# Swapping side chains on a nanobody against acylphosphatase

The target was a bacterial acylphosphatase: MTERQRRYFLVAGRVQGVGFRYFTRATACELGLGGFVRNRPDGLVEIEVEGEVVAMGEFEKAVRKGPPGARVETFTTEPRPLAASSPREFTIAV

The starting nanobody was: QVQLVESGGGLVQPGGSLRLSCAASGFTSGIIIMGWYRQAPGKQRELVARFFSNGSTNYADSVKGRFTISGDNAKNTVYLQMNSLKPEDTAVYYCNADKGGGLDPGDYGKYWGQGTQVTVSS

A model of the two together, with the target as the first chain:
Amino acid sequence: MTERQRRYFLVAGRVQGVGFRYFTRATACELGLGGFVRNRPDGLVEIEVEGEVVAMGEFEKAVRKGPPGARVETFTTEPRPLAASSPREFTIAV
Amino acid sequence: QVQLVESGGGLVQPGGSLRLSCAASGFTSGIIIMGWYRQAPGKQRELVARFFSNGSTNYADSVKGRFTISGDNAKNTVYLQMNSLKPEDTAVYYCNADKGGGLDPGDYGKYWGQGTQVTVSS
Repeated sequence: MTERQRRYFLVAGRVQGVGFRYFTRATACELGLGGFVRNRPDGLVEIEVEGEVVAMGEFEKAVRKGPPGARVETFTTEPRPLAASSPREFTIAV
Repeated sequence: QVQLVESGGGLVQPGGSLRLSCAASGFTSGIIIMGWYRQAPGKQRELVARFFSNGSTNYADSVKGRFTISGDNAKNTVYLQMNSLKPEDTAVYYCNADKGGGLDPGDYGKYWGQGTQVTVSS
């Protein structure tokens, strides 16, 4: 039985303009996860991601480190209800 | 109905202190940040301090060491203790509550108070 979860992440630090969103999408795609990543006007990066719980754990680990050039200073997470339809892709949202 | 109510603004002399409060009501759950922004006349609104739901804080460089944000997650309330106030701290201070985003861009950063005036003048 494959357990699924959905989580929201909010990331602060040197996280915009450093390839963070592309790194996040690449990581999600590698792990078979759906959702989105978005730069916020206030300088934060937000992520909502859904999938198999083991892959979600690996995703969180990778995003906490971030790509080269990023500095993650604050990393906050919240559980979210599963989407009505499992997302098939991970996008960079505007 | 969602409401944010600020209080504690006023007129103080340089070097003085004020404590701002902001109570959020009408939220059932999901506030991930509460914080304070300020806007001086003719300037853009700027971040002062954030209180994250996990207890972390961050501050604008201009207020570090002088201002302290604290919060009570159970009451959806944050406080801003402002010490060693300077004339350049004069602004309208706005409370912000943030539930984070979904795919709808309008879901984040949406809840603001009406603001409370802080004036630092000799």

The site lay mainly across the target's β-strands. The nanobody's CDR1 and CDR2 loops covered a patch around target Tyr8, Leu10, Thr74 and Thr76, while CDR3 reached target Phe36 and a charged stretch including Arg38, Arg40, Glu46 and Arg80.

All structures and binding effects here are model predictions, and experiments might show something different. Residues are numbered sequentially along each chain, not by an antibody scheme. Every swap was made in the nanobody, and each mutant was compared with its parent, the leading design at that point.

## I32L and F52L

In CDR1, Ile32 lay against target Tyr8, Leu10, Thr76 and Glu78; in CDR2, Phe52 touched target Leu10 and Thr74. Changing both to leucine left predicted binding about the same, and the parent stayed. The nanobody shifted: Leu32 lost its hold, its neighbor Ile31 took over target Leu10 and Thr76, and Leu52 met target Asp42. Salt bridges to target Arg40 and Asp42 disappeared, so the new contacts seem merely to have offset the losses.

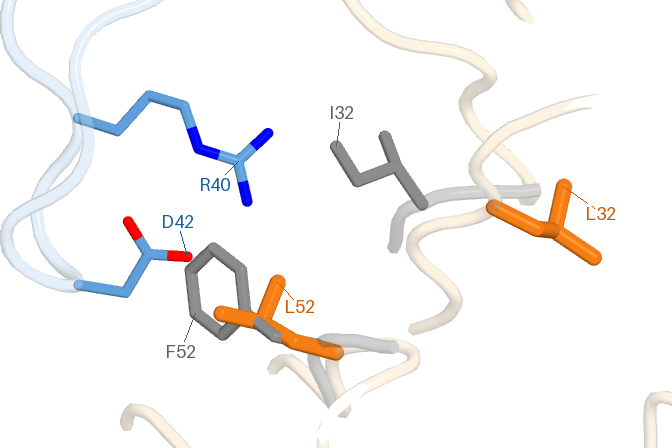
I32L and F52L near target Arg40 and Asp42, with the old binder laid onto the new pose; old side chains are gray, new ones orange and target residues blue. Each close-up shows one of several predicted models, with close polar atoms joined by dashes; the text follows the consensus of the predictions, so the two can differ.

## G101S

The backbone of Gly101, in CDR3, hydrogen-bonded to target Glu46 and Arg80. Serine here was predicted to boost binding, and the mutant became the parent. Ser101 bonded to target Glu46 through its side chain and Tyr8 through its backbone, while the binder's Phe52 and Ser56 picked up target Thr76 and Thr74. A small hydroxyl plausibly suits the nearby carboxylate.

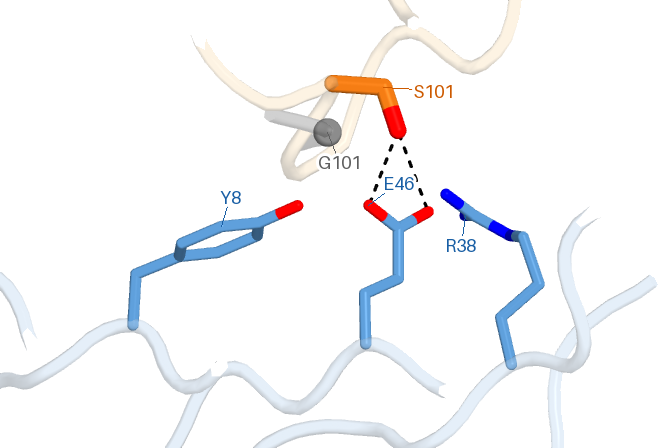
G101S with target Tyr8, Arg38 and Glu46.

## F52L and G109P

Phe52 now rested on target Thr74 and Thr76, while Gly109 had no lasting contact. This mutant was a poorer predicted binder and was dropped. Leu52 only grazed the threonines and Pro109 made no steady contact either, although binder Asn54 gained a hydrogen bond to target Thr76. Thinner packing or a stiffened CDR3 could be responsible.

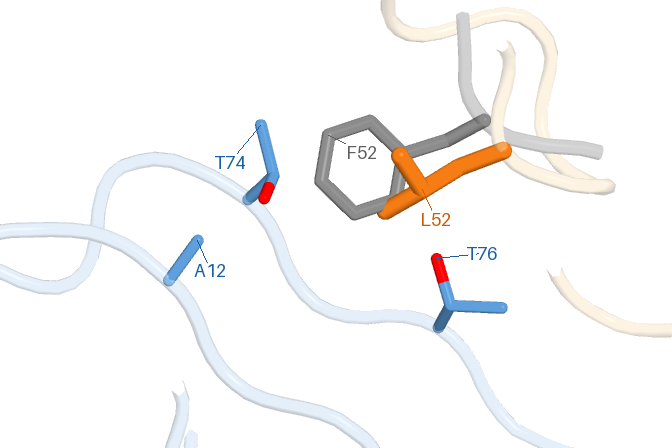
F52L with target Ala12, Thr74 and Thr76.

## F52N and G102W

Here the Phe52 ring over the target's threonines was replaced along with Gly102, whose backbone bonded to target Arg38. The pair was predicted to be very harmful and was discarded. No reliable pose emerged, leaving it unclear whether the small polar asparagine or the bulky tryptophan mattered more.

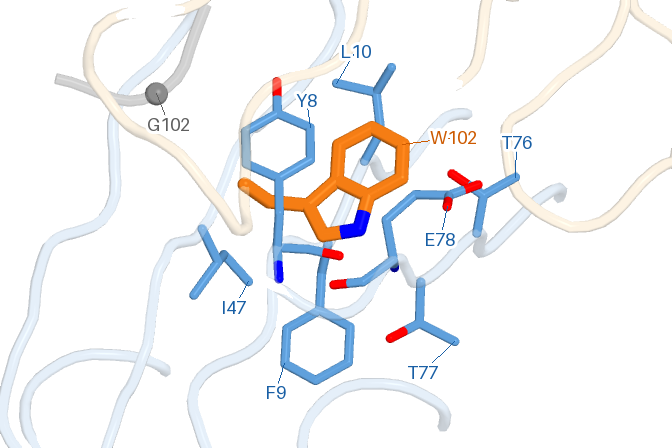
G102W, laid onto the parent's pose, with target residues including Tyr8, Phe9, Leu10 and Ile47.

## G100S

Gly100 only brushed target Tyr8 and Arg40. Even so, serine was predicted to diminish binding sharply, and the glycine stayed. The mutant had no dependable pose. Such light contacts do not explain the loss, but the loop may need a backbone shape or a close fit that only glycine allows.

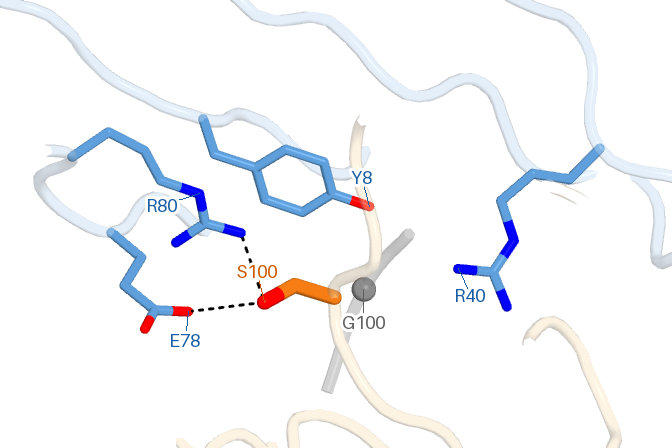
G100S with target Tyr8, Arg40, Glu78 and Arg80.

## F52L

This time Phe52, lying over target Thr74 and Thr76, was changed on its own. The swap was predicted to be harmful and was not kept. The complex could not be modelled with confidence, though the result suggests that leucine is an incomplete substitute for a broad, flat ring in this parent.

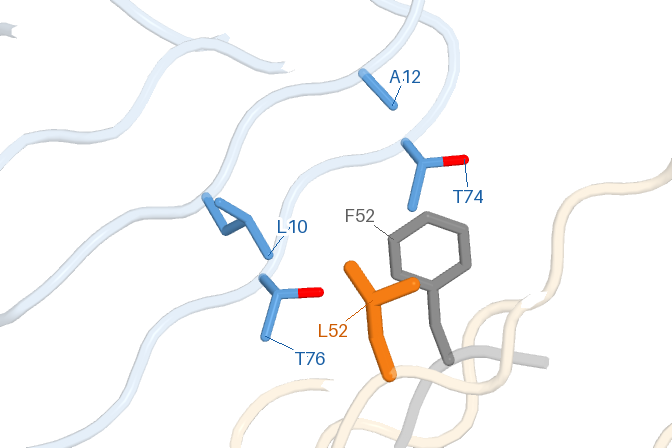
F52L with target Leu10, Ala12, Thr74 and Thr76.

## I32V and I33R

Ile32 touched target Tyr8, Leu10 and Glu78, and Ile33 shared that Leu10. With both replaced, the nanobody was a far poorer predicted binder, so the parent stood. Its placement was uncertain. Shortening one hydrophobic side chain and charging the next may have spoiled the cover over the target's leucine.

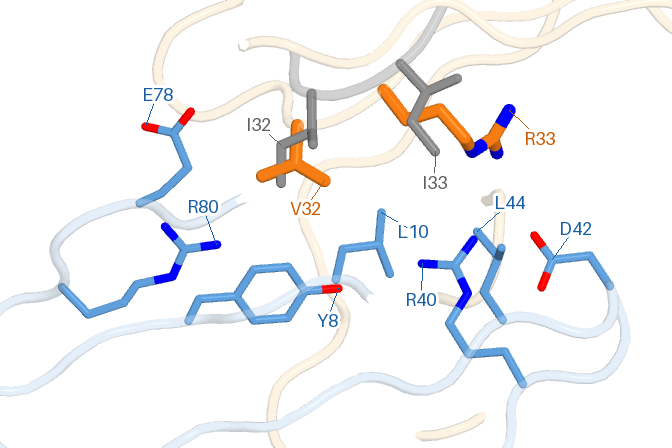
I32V and I33R with target residues including Tyr8, Leu10, Arg40 and Glu78.

## I33L and S101G

Ile33 touched target Leu10, and Ser101 bonded to target Tyr8 and Glu46. Together these swaps were predicted to be helpful, and both were carried forward. Leu33 kept the Leu10 contact, while the restored Gly101 made backbone bonds to target Tyr8, Glu46 and Arg80. The binder's Ile32, Phe52 and Ser53 also gained contacts with target Thr77, Leu10 and Thr76, respectively. CDR1 and CDR2 may have settled more snugly, though neither swap was tested alone in this parent.

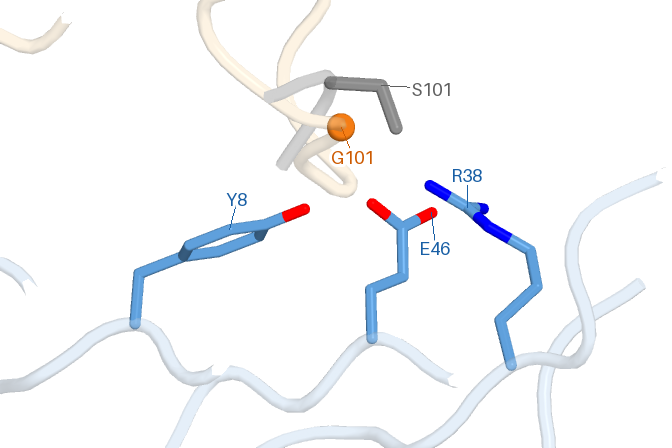
S101G with target Tyr8, Arg38 and Glu46.

## I32W and L103Y

Ile32 now bridged target Tyr8, Leu10 and Thr76 through Glu78, while Leu103 leaned on target Phe36. Introducing the two aromatics was predicted to diminish binding greatly, and neither was kept. No convincing pose was found. Tryptophan may have crowded the well-enclosed position 32, but the tyrosine's part is unknown.

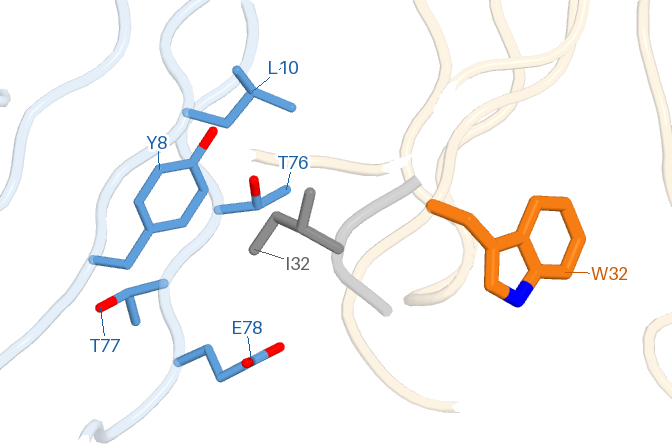
I32W with target Tyr8, Leu10, Thr76, Thr77 and Glu78.

## G101Y

Gly101 held target Tyr8, Glu46 and Arg80 through its backbone. Tyrosine made a much poorer predicted binder and was rejected. Tyr101 scarcely reached target Tyr8 and Glu46, and CDR2 lost its hydrogen bonds to target Thr76. A spot that accepted glycine or serine probably lacked room for a ring.

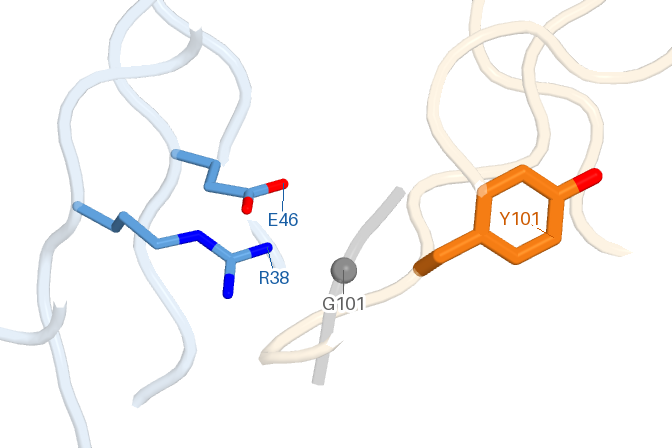
G101Y with target Arg38 and Glu46.

## G101S and K110R

Gly101 still had those backbone bonds, and Lys110 formed a salt bridge with target Asp42 while sitting near the like-charged Arg40. The double swap was predicted to boost binding and gave the next parent. Ser101 hydrogen-bonded to target Arg38, Glu46 and Arg80; Arg110 lost the salt bridge and stayed near Arg40. Binder Leu103 gained contacts with target Gly35 and Glu48, and binder Asp104 paired with target Arg6. Better seating of CDR3 is a plausible reason, and would fit serine's earlier result.

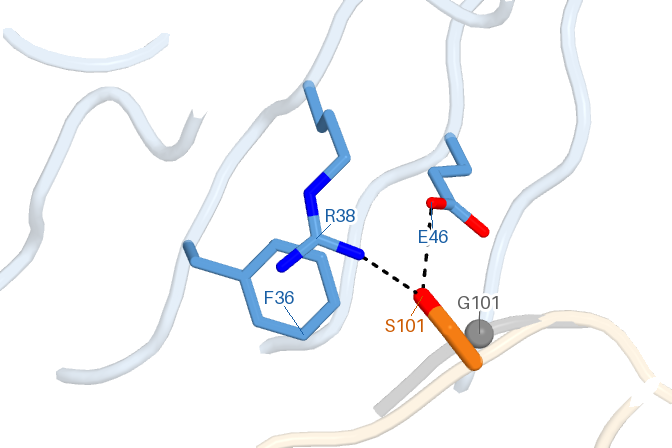
G101S with target Phe36, Arg38 and Glu46.

## F52T

Phe52 by now spanned target Leu10, Leu44, Thr74 and Thr76. Threonine was predicted to be harmful, so phenylalanine remained. Thr52 kept only a faint contact with target Thr76, and the binder's Ile32 and Arg50 lost contacts too. As with leucine, the smaller side chain apparently could not cover the patch.

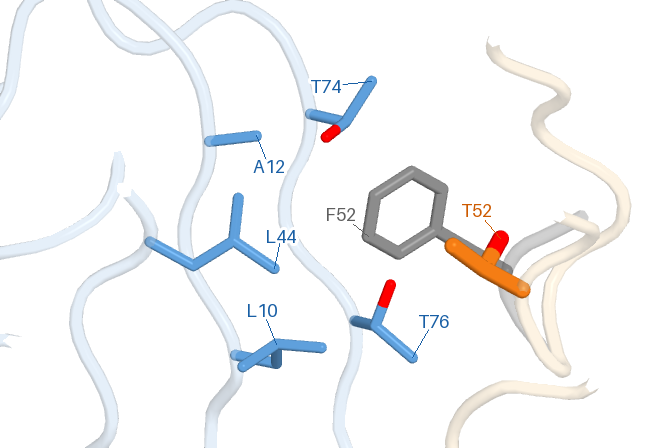
F52T with target Leu10, Ala12, Leu44, Thr74 and Thr76.

## L103W and R110I

Leu103 lay against target Gly35 and Phe36, with a backbone bond to Glu48, and Arg110 sat near target Arg40. The mutant was a better predicted binder and took over as parent. Trp103 kept those contacts and spread across target Arg6, Glu48, Val49, Glu50, Ala83 and Pro87. Ile110 made no regular contact, and binder Tyr108 gained a hydrogen bond to target Arg6. Both the indole's broad surface and the removal of a charge repulsion could have contributed.

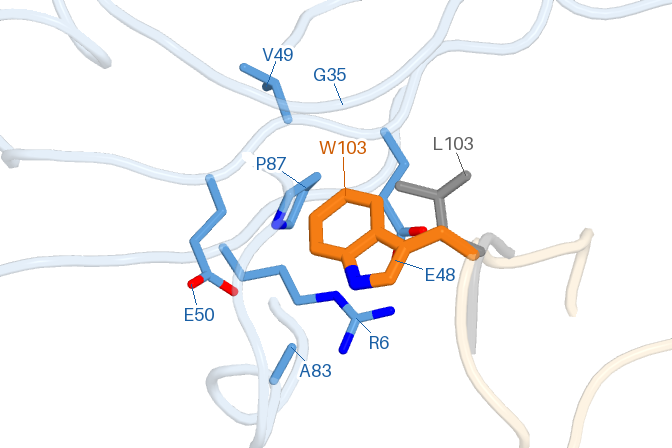
L103W with target residues including Arg6, Gly35, Glu48, Ala83 and Pro87.

## L33Y and Y108F

Leu33 touched target Leu10, while Tyr108 bonded to target Arg6 and rested against Arg80. These swaps were predicted to diminish binding and were set aside. Tyr33 and Phe108 kept the packing, but the Arg6 bond went with the hydroxyl, and binder Ile32 lost target Phe9 and Thr77. The missing bond or extra bulk in CDR1 might explain the decline.

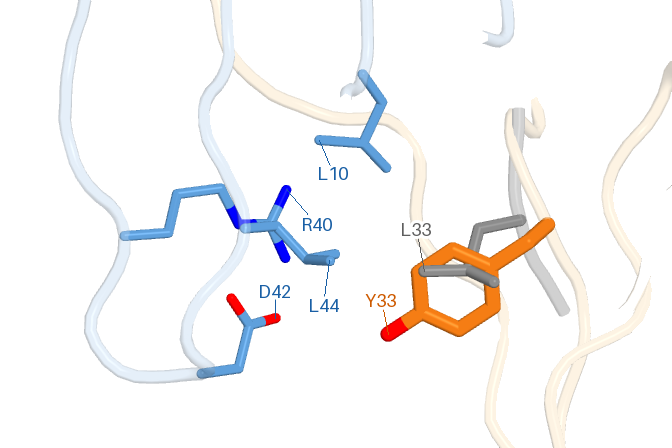
L33Y with target Leu10, Arg40, Asp42 and Leu44.

## F52R and S53H

Phe52 covered target Leu44, Thr74 and Thr76, and Ser53 hydrogen-bonded to target Thr76 and Glu78. Replacing both was predicted to be highly harmful, and the parent was retained. Arg52 and His53 merely skimmed the target, and binder Ile32 lost much of its packing. A flexible charged chain and an imidazole seem ill-suited to replace a flat hydrophobe and a compact hydroxyl.

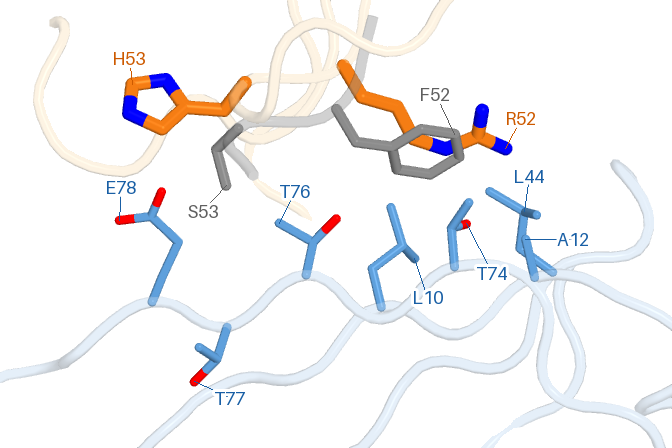
F52R and S53H with target residues including Leu44, Thr74, Thr76 and Glu78.

## N54L and W103H

Asn54 bonded to target Thr76 and the backbone of Phe75, while Trp103 covered the broad patch around target Phe36. The result was a far poorer predicted binder, which was not taken further. Leu54 held Thr76 but could not make the side-chain bond to Phe75. His103 kept only Phe36 and the backbone bond to target Glu48. Both losses probably mattered, despite new contacts from binder Ser53.

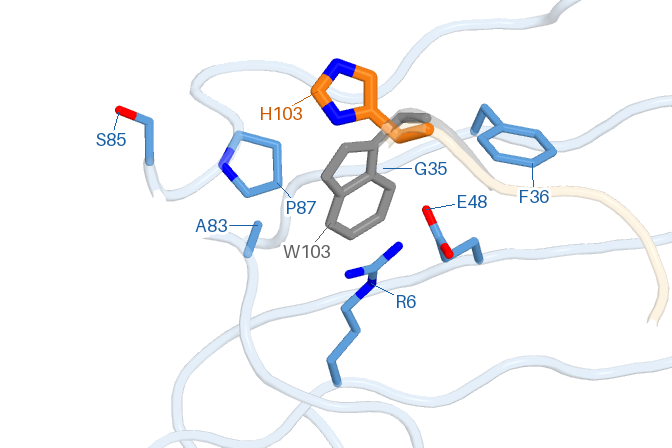
W103H with target residues including Arg6, Phe36, Glu48 and Pro87.

## Y108M

Tyr108 linked target Arg6, by a hydrogen bond, with Arg80, by packing. Methionine was predicted to diminish binding severely, so the tyrosine stayed. Met108 maintained neither contact. Since the earlier phenylalanine kept the packing but not the bond, both ring and hydroxyl appear useful between these arginines.

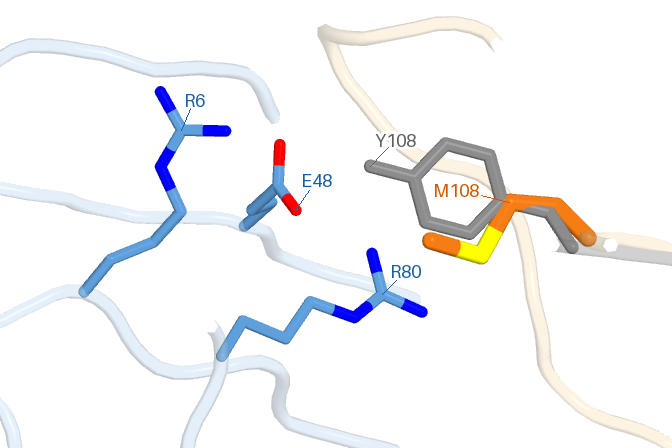
Y108M with target Arg6, Glu48 and Arg80.

## What this target wants from a binder

The best design overall came from the L103W and R110I mutant: QVQLVESGGGLVQPGGSLRLSCAASGFTSGIILMGWYRQAPGKQRELVARFFSNGSTNYADSVKGRFTISGDNAKNTVYLQMNSLKPEDTAVYYCNADKGSGWDPGDYGIYWGQGTQVTVSS

It differed from the start by I33L, G101S, L103W and K110I, and was a far better predicted binder with a confidently modelled interface.

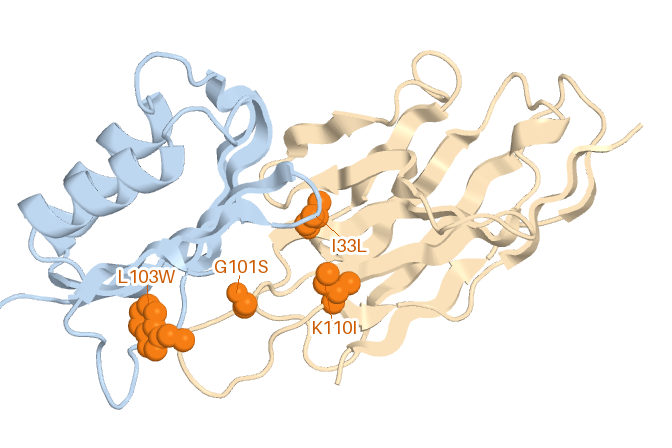
The final complex, with the target pale blue, the binder pale orange and side chains that differ from the start as orange spheres.

Over the target's Leu10 and its threonines, the predictions favor medium aliphatic side chains at binder positions 32 and 33 and phenylalanine at 52. Beside them, the small polar Ser53 and Asn54 hydrogen-bonded to the target strand running from Phe75 to Glu78. Binder Arg50 and Asp98 supplied opposite charges for target Asp42 and Arg40, though neither was varied.

In CDR3, the predictions favor glycine at 100, a small residue such as serine at 101 by target Glu46, and tyrosine at 108 between target Arg6 and Arg80. Tryptophan at 103, over the patch around target Phe36, and an uncharged residue at 110 were favored as a pair.

The clearest things to avoid, each predicted to be harmful as a single swap, are shrinking the binder's Phe52, adding even a small side chain at 100, putting a bulky ring at 101, and removing the aromatic side chain at 108.